# Side-chain changes in a minibinder designed against a toxin-antitoxin repressor

The target is a cytotoxic translational repressor of a toxin-antitoxin stability system from Hyphomicrobiales, possibly a single domain of that protein.

Target sequence: MSVELSLTSTFEKSIKKLPPDRQKGVKSKLSLFLQNPKTNSLRYRVLEPFDDIFIINGKGGDRIILKRISDKEYEVLDVGPHDNVYRRWNRRSLAPA

Starting sequence of the 93-residue binder: SEEERLAREEAREFVRRGLLDDDPAISAALAQSIASILALARERGLRTEEEVARLVERLRRRRRGGVILFLENDRQVRAFTRAVLRVHRRLER

In silico complex, binder last:
Amino acid sequence: MSVELSLTSTFEKSIKKLPPDRQKGVKSKLSLFLQNPKTNSLRYRVLEPFDDIFIINGKGGDRIILKRISDKEYEVLDVGPHDNVYRRWNRRSLAPA
Amino acid sequence: SEEERLAREEAREFVRRGLLDDDPAISAALAQSIASILALARERGLRTEEEVARLVERLRRRRRGGVILFLENDRQVRAFTRAVLRVHRRLER
């Protein structure tokens, strides 16, 4: 099942901070996501207190944060190293749902 | 399907021209995007390079559609638009 993506300005800024090889990895993982969000290597999973915020794995320690808008549409919210993304999203955006 | 086959040929050409990284997932997603935009263009009766380019650029401006992963510069946008049109023309034969 194919899905559609929209990119946020936060994601666009965050991906540009990564080295080129990791930027390519993010594009590769999002390309797999477009074809099948539940592709095993993505480790597609919900971010626990929410029912519409999801995480997939990027290259190495990178994580990509998505919001499901509908069954076929996701918004890419952010990307970065696991600890940085977890710090940004666990404390601020994901706690006050 | 013939549409899917032609779209895959166009995606491989992107790699040959250096417009796309040589990555199977990226190539497959580009082919899917070509087919999707072609279907939309045919539904709306868009037939010229200018009309399809406007559709593609609107998606790019709005940051919508998986295709935006592959459209970072004007060269890529032009190449994508032309790829859609080539598949369209070949399907009409």
């Amino acid at each position: 099942m194919s899905v559609e993506l929209s990119l946020t300005s936060t994601f666009e800024k965050s991906i540009k901070k990564l080295p080129p090889d990791r930027q390519k990895g993010v594009k590769s993982k999002l390309s797999l996501f477009l074809q099948n969000p539940k592709t095993n290597s993505l480790r597609y999973r919900v971010l626990e207190p929410f029912d519409d915020i999801f995480i997939i794995n990027g290259k190495g320690g990178d994580r990509i944060i998505l919001k499901r808008i509908s069954d076929k549409e996701y918004e890419v919210l952010d990307v970065g190293p696991h600890d940085n993304v977890y710090r940004r999203w666990n404390r601020r955006s994901l706690a006050p749902a | 399907s013939e549409e899917e086959r032609l779209a895959r040929e166009e995606a491989r050409e992107f790699v040959r021209r250096g417009l796309l990284d040589d990555d199977p997932a990226i190539s497959a997603a580009l082919a899917q995007s070509i087919a999707s935009i072609l279907a939309l263009a045919r539904e709306r009766g868009l037939r010229t390079e200018e009309e399809v380019a406007r559709l593609v650029e609107r998606l790019r401006r709005r940051r919508r559609g998986g295709v935006i992963l592959f459209l970072e510069n004007d060269r890529q946008v032009r190449a994508f638009t032309r790829a859609v049109l080539r598949v369209h023309r070949r399907l009409e034969r």

The site spans the target's N-terminal segment, S2 to L7, which is mostly strand, together with helical residues E12, K24, K27, S28, L30, S31, L32, L34 and Q35. The binder meets it with helix 2, the loop leading into that helix, and a long loop after helix 3. All structures and binding effects described here come from prediction, and none from experiment. Each trial mutates the working design, the best one found up to that point.

Trial 1. The mutations Q32N, R64H and F70R give a much poorer predicted binder. Originally, Q32 in helix 2 grazes target S2, L34 and Q35, while loop residues R64 and F70 lightly touch the target's strand and S31, respectively. The variant cannot be placed confidently on the target, so its contacts are unknown and no single mutation can be blamed.

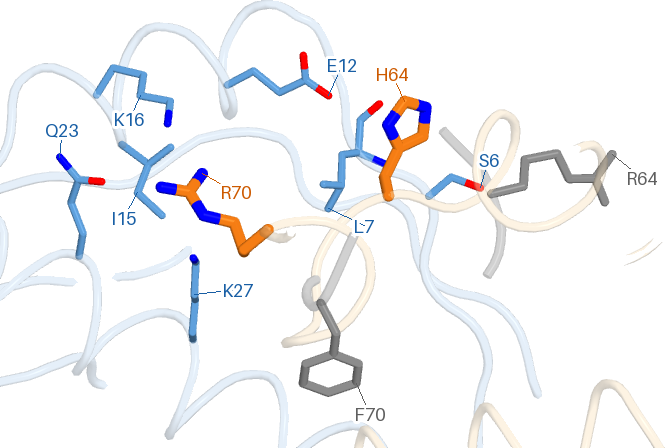
R64H and F70R overlaid on the earlier pose near target S6, L7, E12 and K27, with old side chains in gray, new ones in orange and target residues in blue. Throughout, dashed lines are the polar contacts of just the one model drawn; the discussion ignores those that don't recur across predictions.

Trial 2. With A28S, G66M and E72Y, the model finds binding far less likely. Before the change, A28 skims target Q35, the G66 backbone hydrogen-bonds to target E4, and E72 forms a salt bridge with target K27. No reliable pose remains. Tyrosine cannot supply the negative charge, and methionine restricts a backbone that glycine leaves flexible; either could contribute.

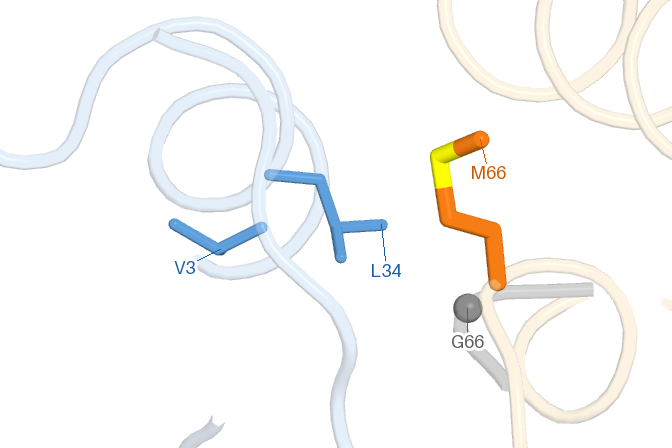
G66M with target V3 and L34.

Trial 3. I37L leaves predicted binding about the same. Neither isomer keeps a contact with the target from this helix 2 position, which fits the neutral result. The working design retains isoleucine.

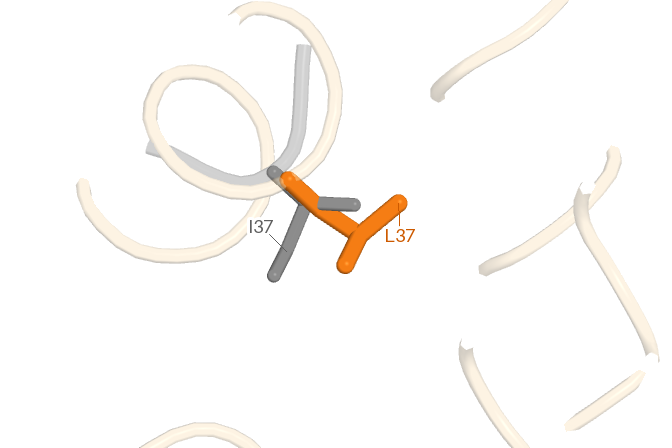
I37L, with no target residue near enough to draw.

Trial 4. L69D alone makes the design much less likely to bind, by the model. The loop leucine rests against target L30, whereas the aspartate variant has no dependable pose. The likely explanation is that a carboxylate gives up hydrophobic packing and is costly to strip of water beside the target's leucines.

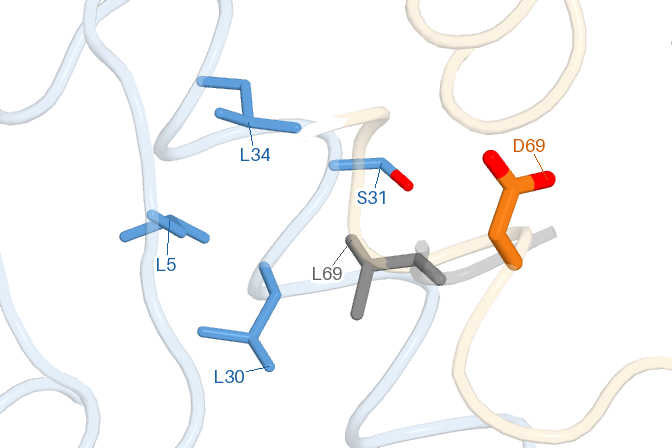
L69D among target L5, L30, S31 and L34.

Trial 5. Combining A25L, A28H and I68V yields a poorer predicted binder. In helix 2, L25 still meets target L32 but lacks the backbone hydrogen bond that A25 makes to target Q35, and H28 presses against Q35 where alanine only brushed it. Loop residue V68 preserves the contact with target L7. The larger helix side chains may disturb a close fit, although their effects are not separated from that of the valine.

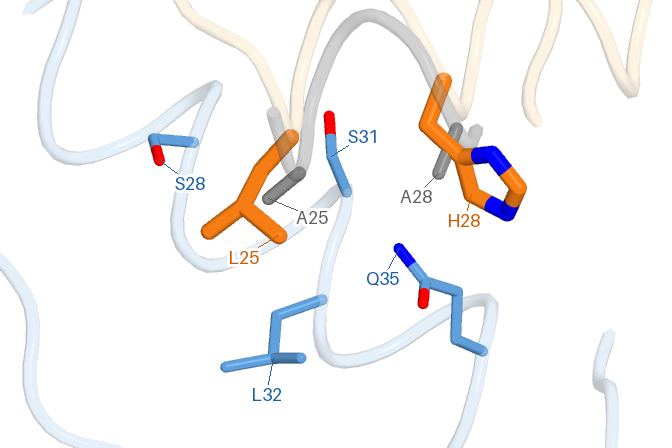
A25L and A28H facing target S28, S31, L32 and Q35.

Trial 6. A much poorer predicted binder results from D21E, R63K and F70A. In the working design, D21 pairs with target K24, and F70 just reaches target S31. R63 does more: its backbone hydrogen-bonds to that of target L7, while its side chain lies against L7 and forms a salt bridge with target E12. The variant's placement is uncertain. Both charges are conserved, so charge alone seems insufficient, unless removing the phenyl ring accounts for the loss.

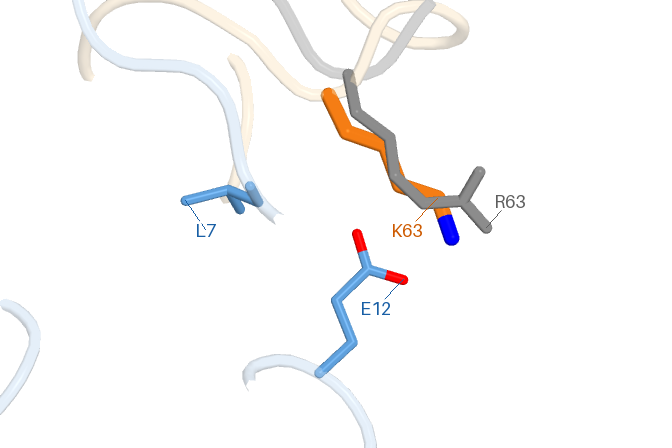
R63K overlaid on the earlier pose beside target L7 and E12.

Trial 7. D23E, R64H and L69Q sharply reduce the modelled likelihood of binding. They alter the loop aspartate that hydrogen-bonds to target S28, the arginine beside the target's strand, and the leucine against target L30. The model settles on no arrangement with confidence. A polar residue at 69 again accompanies a large loss, as in trial 4, but here two other mutations could share the cause.

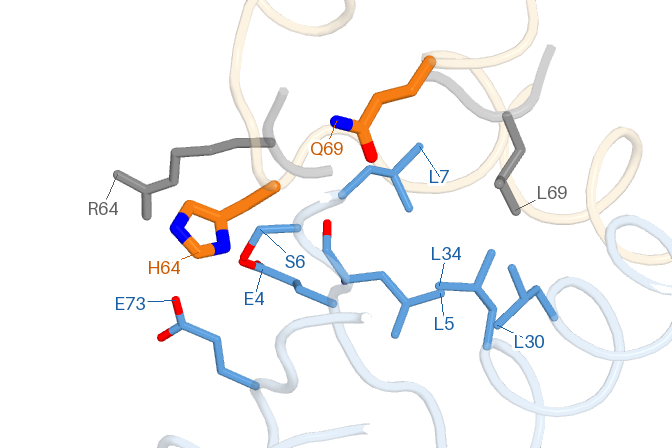
R64H and L69Q near target L5, S6, L7, L30 and E73.

Trial 8. V67A produces a better predicted binder and is carried forward. The valine has no steady target contact and the alanine only grazes target L34, but the surroundings shift. Binder L69 moves from target L30 to L5, and F70 comes to lie against target K27, while I68 loses target L7 and I26 loosens from target S28. Removing a β-branched side chain probably lets the loop settle differently.

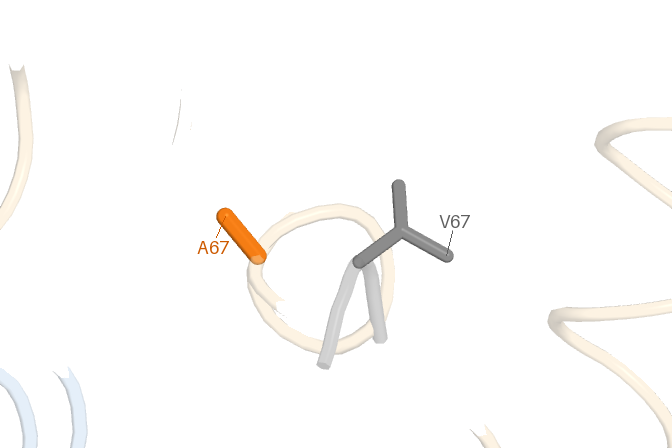
V67A, with no target residue within drawing range.

Trial 9. R62E, L71F and H88Q together make binding more likely, by the model, and all enter the working design. These positions, in helix 3, the long loop and helix 4, have no lasting target contact before or after. Elsewhere, F70 gains target L30, and Q32 meets target S2 and hydrogen-bonds to the backbone of target L34. D21 loosens from target K24, and a salt bridge between R64 and target E73 disappears. The benefit appears indirect and cannot be assigned to one mutation.

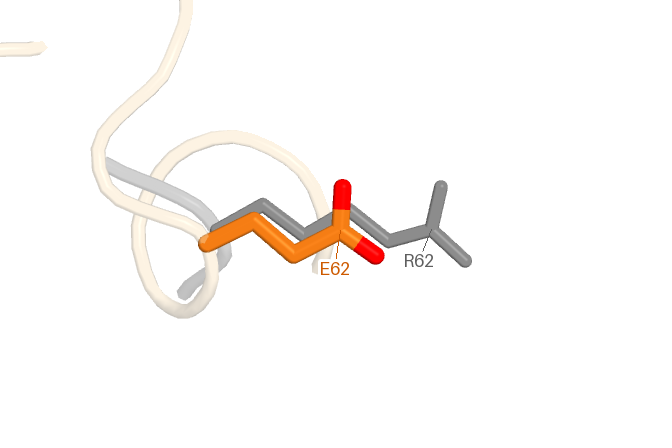
R62E, with no target residue close enough to show.

Trial 10. R63N, R64G and F70Y make a far poorer predicted binder. Asparagine lacks the charge and reach that R63 offers target E12, and glycine removes a side chain that skirts target L5 and S6. Tyrosine adds a hydroxyl to a ring now seated against target K27 and L30. Without a trustworthy pose, these possible costs cannot be told apart.

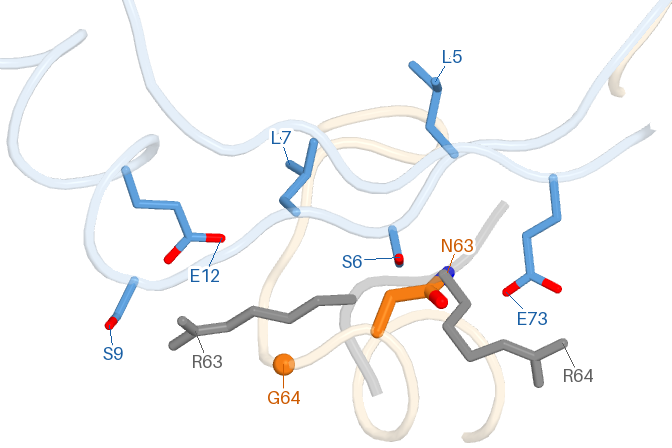
R63N and R64G overlaid on the earlier pose near target L5, S6, L7 and E12.

Trial 11. After I26Y, A29Q and R63L, the design is much less likely to bind, by the model. I26 lies lightly on target S28 and S31, and A29 fits against S31, so larger residues could crowd this helix face. Leucine at 63 could cover target L7 but cannot form the salt bridge to target E12. These remain inferences, since the variant is not docked with confidence.

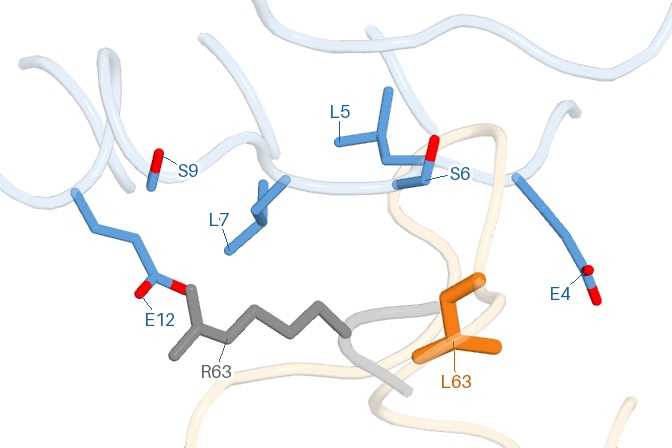
R63L overlaid on the earlier pose near target S6, L7 and E12.

Trial 12. The set D21G, R64A and A67E is a much poorer predicted binder. The original residues make only glancing contacts, with target K24, L5 and S6, and L34, respectively, yet the variant has no credible pose. Glutamate may undo the advantage of a small residue at 67, but it is not tested alone.

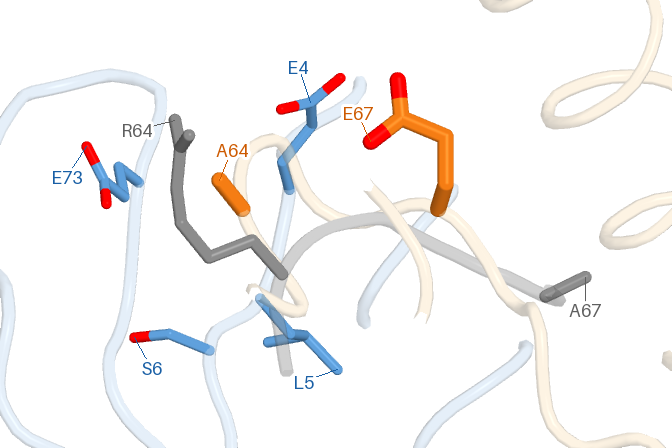
R64A and A67E overlaid on the earlier pose near target E4, L5, S6 and E73.

Trial 13. With D21E, I26T and R64M, modelled binding becomes far less likely. The longer E21 reaches target K24 for both packing and a salt bridge, T26 keeps only a faint contact with target S31, and M64 skirts target L5 and S6 as arginine did. The contacts do not explain so large a decline, and a favorable-looking ion pair evidently does not guarantee a better design.

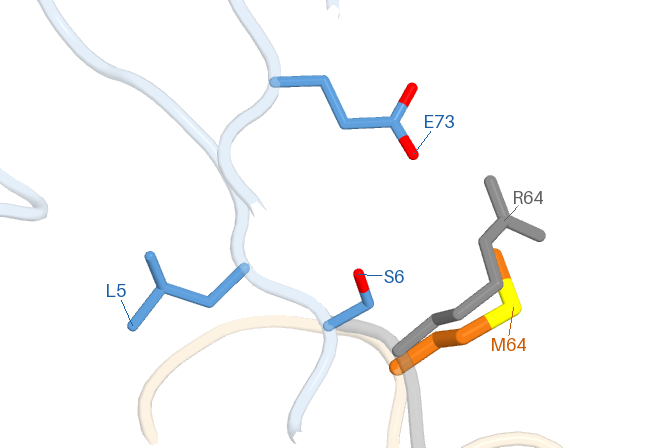
R64M beside target L5, S6 and E73.

Trial 14. I26T by itself gives a poorer predicted binder. Threonine brushes target S28 and S31 just as isoleucine does, and D21 moves closer to target K24. Reduced hydrophobic bulk at 26 is a plausible cause. The decline is smaller than in trial 13, suggesting that D21E, R64M or both add to the cost there.

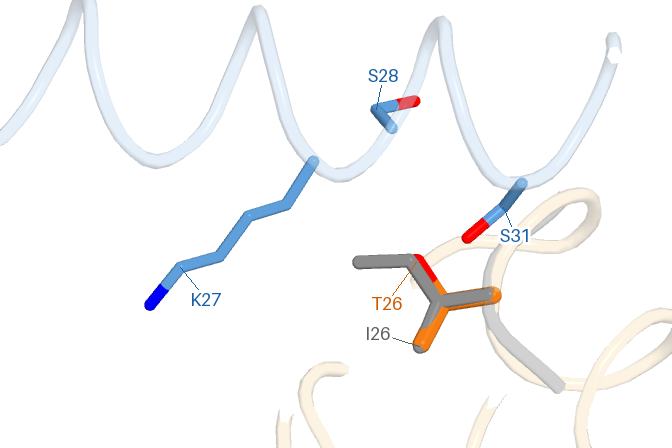
I26T facing target K27, S28 and S31.

Trial 15. D21Y, I26L and G65Y leave the design much less likely to bind, by the model. Y21 leans on target K24 but has no charge to pair with it, and L26 only skims target S31. Y65 retains glycine's backbone hydrogen bond to target L5 and adds contact with target E4. Binder R64 regains its bridge to target E73, while Q32 leaves target S2. The tyrosines add surface, perhaps at the expense of charge pairing or loop geometry.

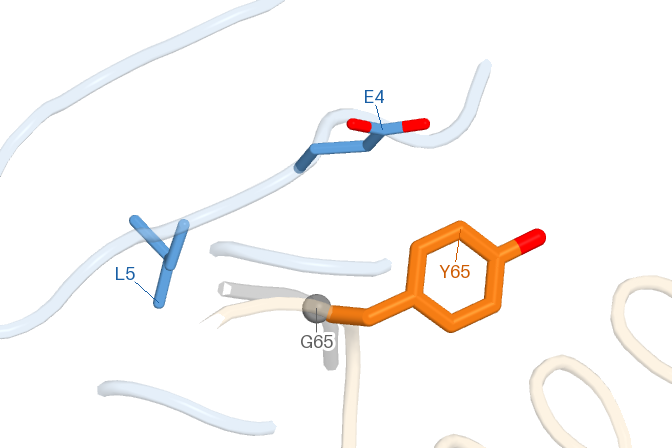
G65Y alongside target E4 and L5.

Trial 16. A far poorer predicted binder follows from I26T, R64I and E72D. T26 keeps its light contacts, I64 now lies against target E4, and the shorter D72 still bridges to target K27. Binder D21 draws nearer to target K24, but A25 loses its hydrogen bond to target Q35. The decline exceeds that of I26T alone, which implicates position 64, position 72 or both.

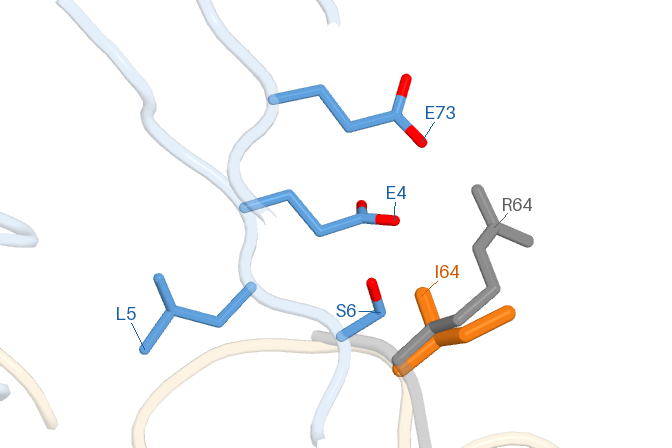
R64I near target E4, L5, S6 and E73.

Trial 17. The single mutation D23F makes binding much less likely, by the model. The aspartate's hydrogen bond to target S28 gives way to ring contacts with target K27 and S28. Binder Q32 gains a hydrogen bond to target Q35, but A25 loses its own, and A29 parts from target S31. The bulky ring probably displaces the start of helix 2 as well as removing a polar anchor.

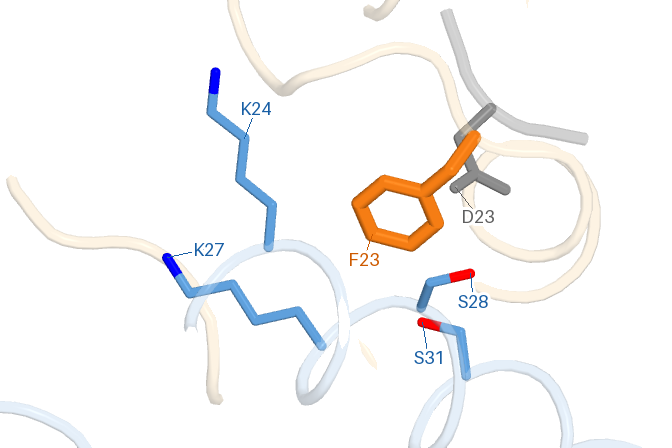
D23F among target K24, K27, S28 and S31.

Trial 18. I26L, S33D and A53L give a better predicted binder and are carried forward. L26 rests against target K27, where isoleucine only grazed target S28 and S31; the lysine's long aliphatic stem is a reasonable partner for leucine. Positions 33 and 53, in helices 2 and 3, stay clear of the target. R64 gains a salt bridge to target E4, and Q32 loses target S2. I26L cannot take sole credit, especially as it also appears in the much poorer variant of trial 15.

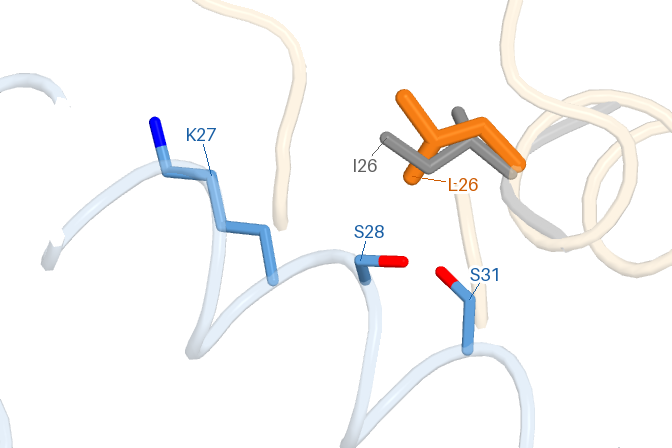
I26L facing target K27, S28 and S31.

The best design overall carries I26L, S33D, A53L, R62E, V67A, L71F and H88Q. It is a far better predicted binder than the starting design, and its interface is modelled with confidence.

Final sequence: SEEERLAREEAREFVRRGLLDDDPALSAALAQDIASILALARERGLRTEEEVLRLVERLRRERRGGAILFFENDRQVRAFTRAVLRVQRRLER

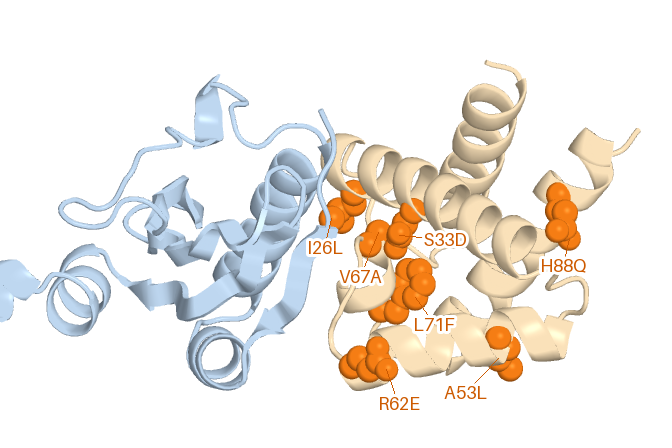
The final complex, with the target in pale blue, the binder in pale orange and side chains that differ from the start as orange spheres.

Along the target's strand, the predictions favor a binder loop whose backbone at R63 and G65 pairs with target L7 and L5. Hydrophobic L69 covers those same leucines, F70 meets target K27 and L30, and alanine suits position 67 better than valine. Against the target's helix, they favor small A25 and A29 at target L32 and S31, a hydrophobic residue at 26, D23 hydrogen-bonded to target S28, and Q32 beside target L34 and Q35. Complementary charges complete the interface: binder R63 and R64 pair with target E12 and E4, and binder D21 and E72 with target K24 and K27.

Single mutations give the clearest modelled warnings, against aspartate at 69, phenylalanine at 23 and threonine at 26. Every variant that replaces D21, R63, R64, F70 or E72 is also a much poorer predicted binder, but those changes always come in combinations, so the case for keeping each residue is less certain.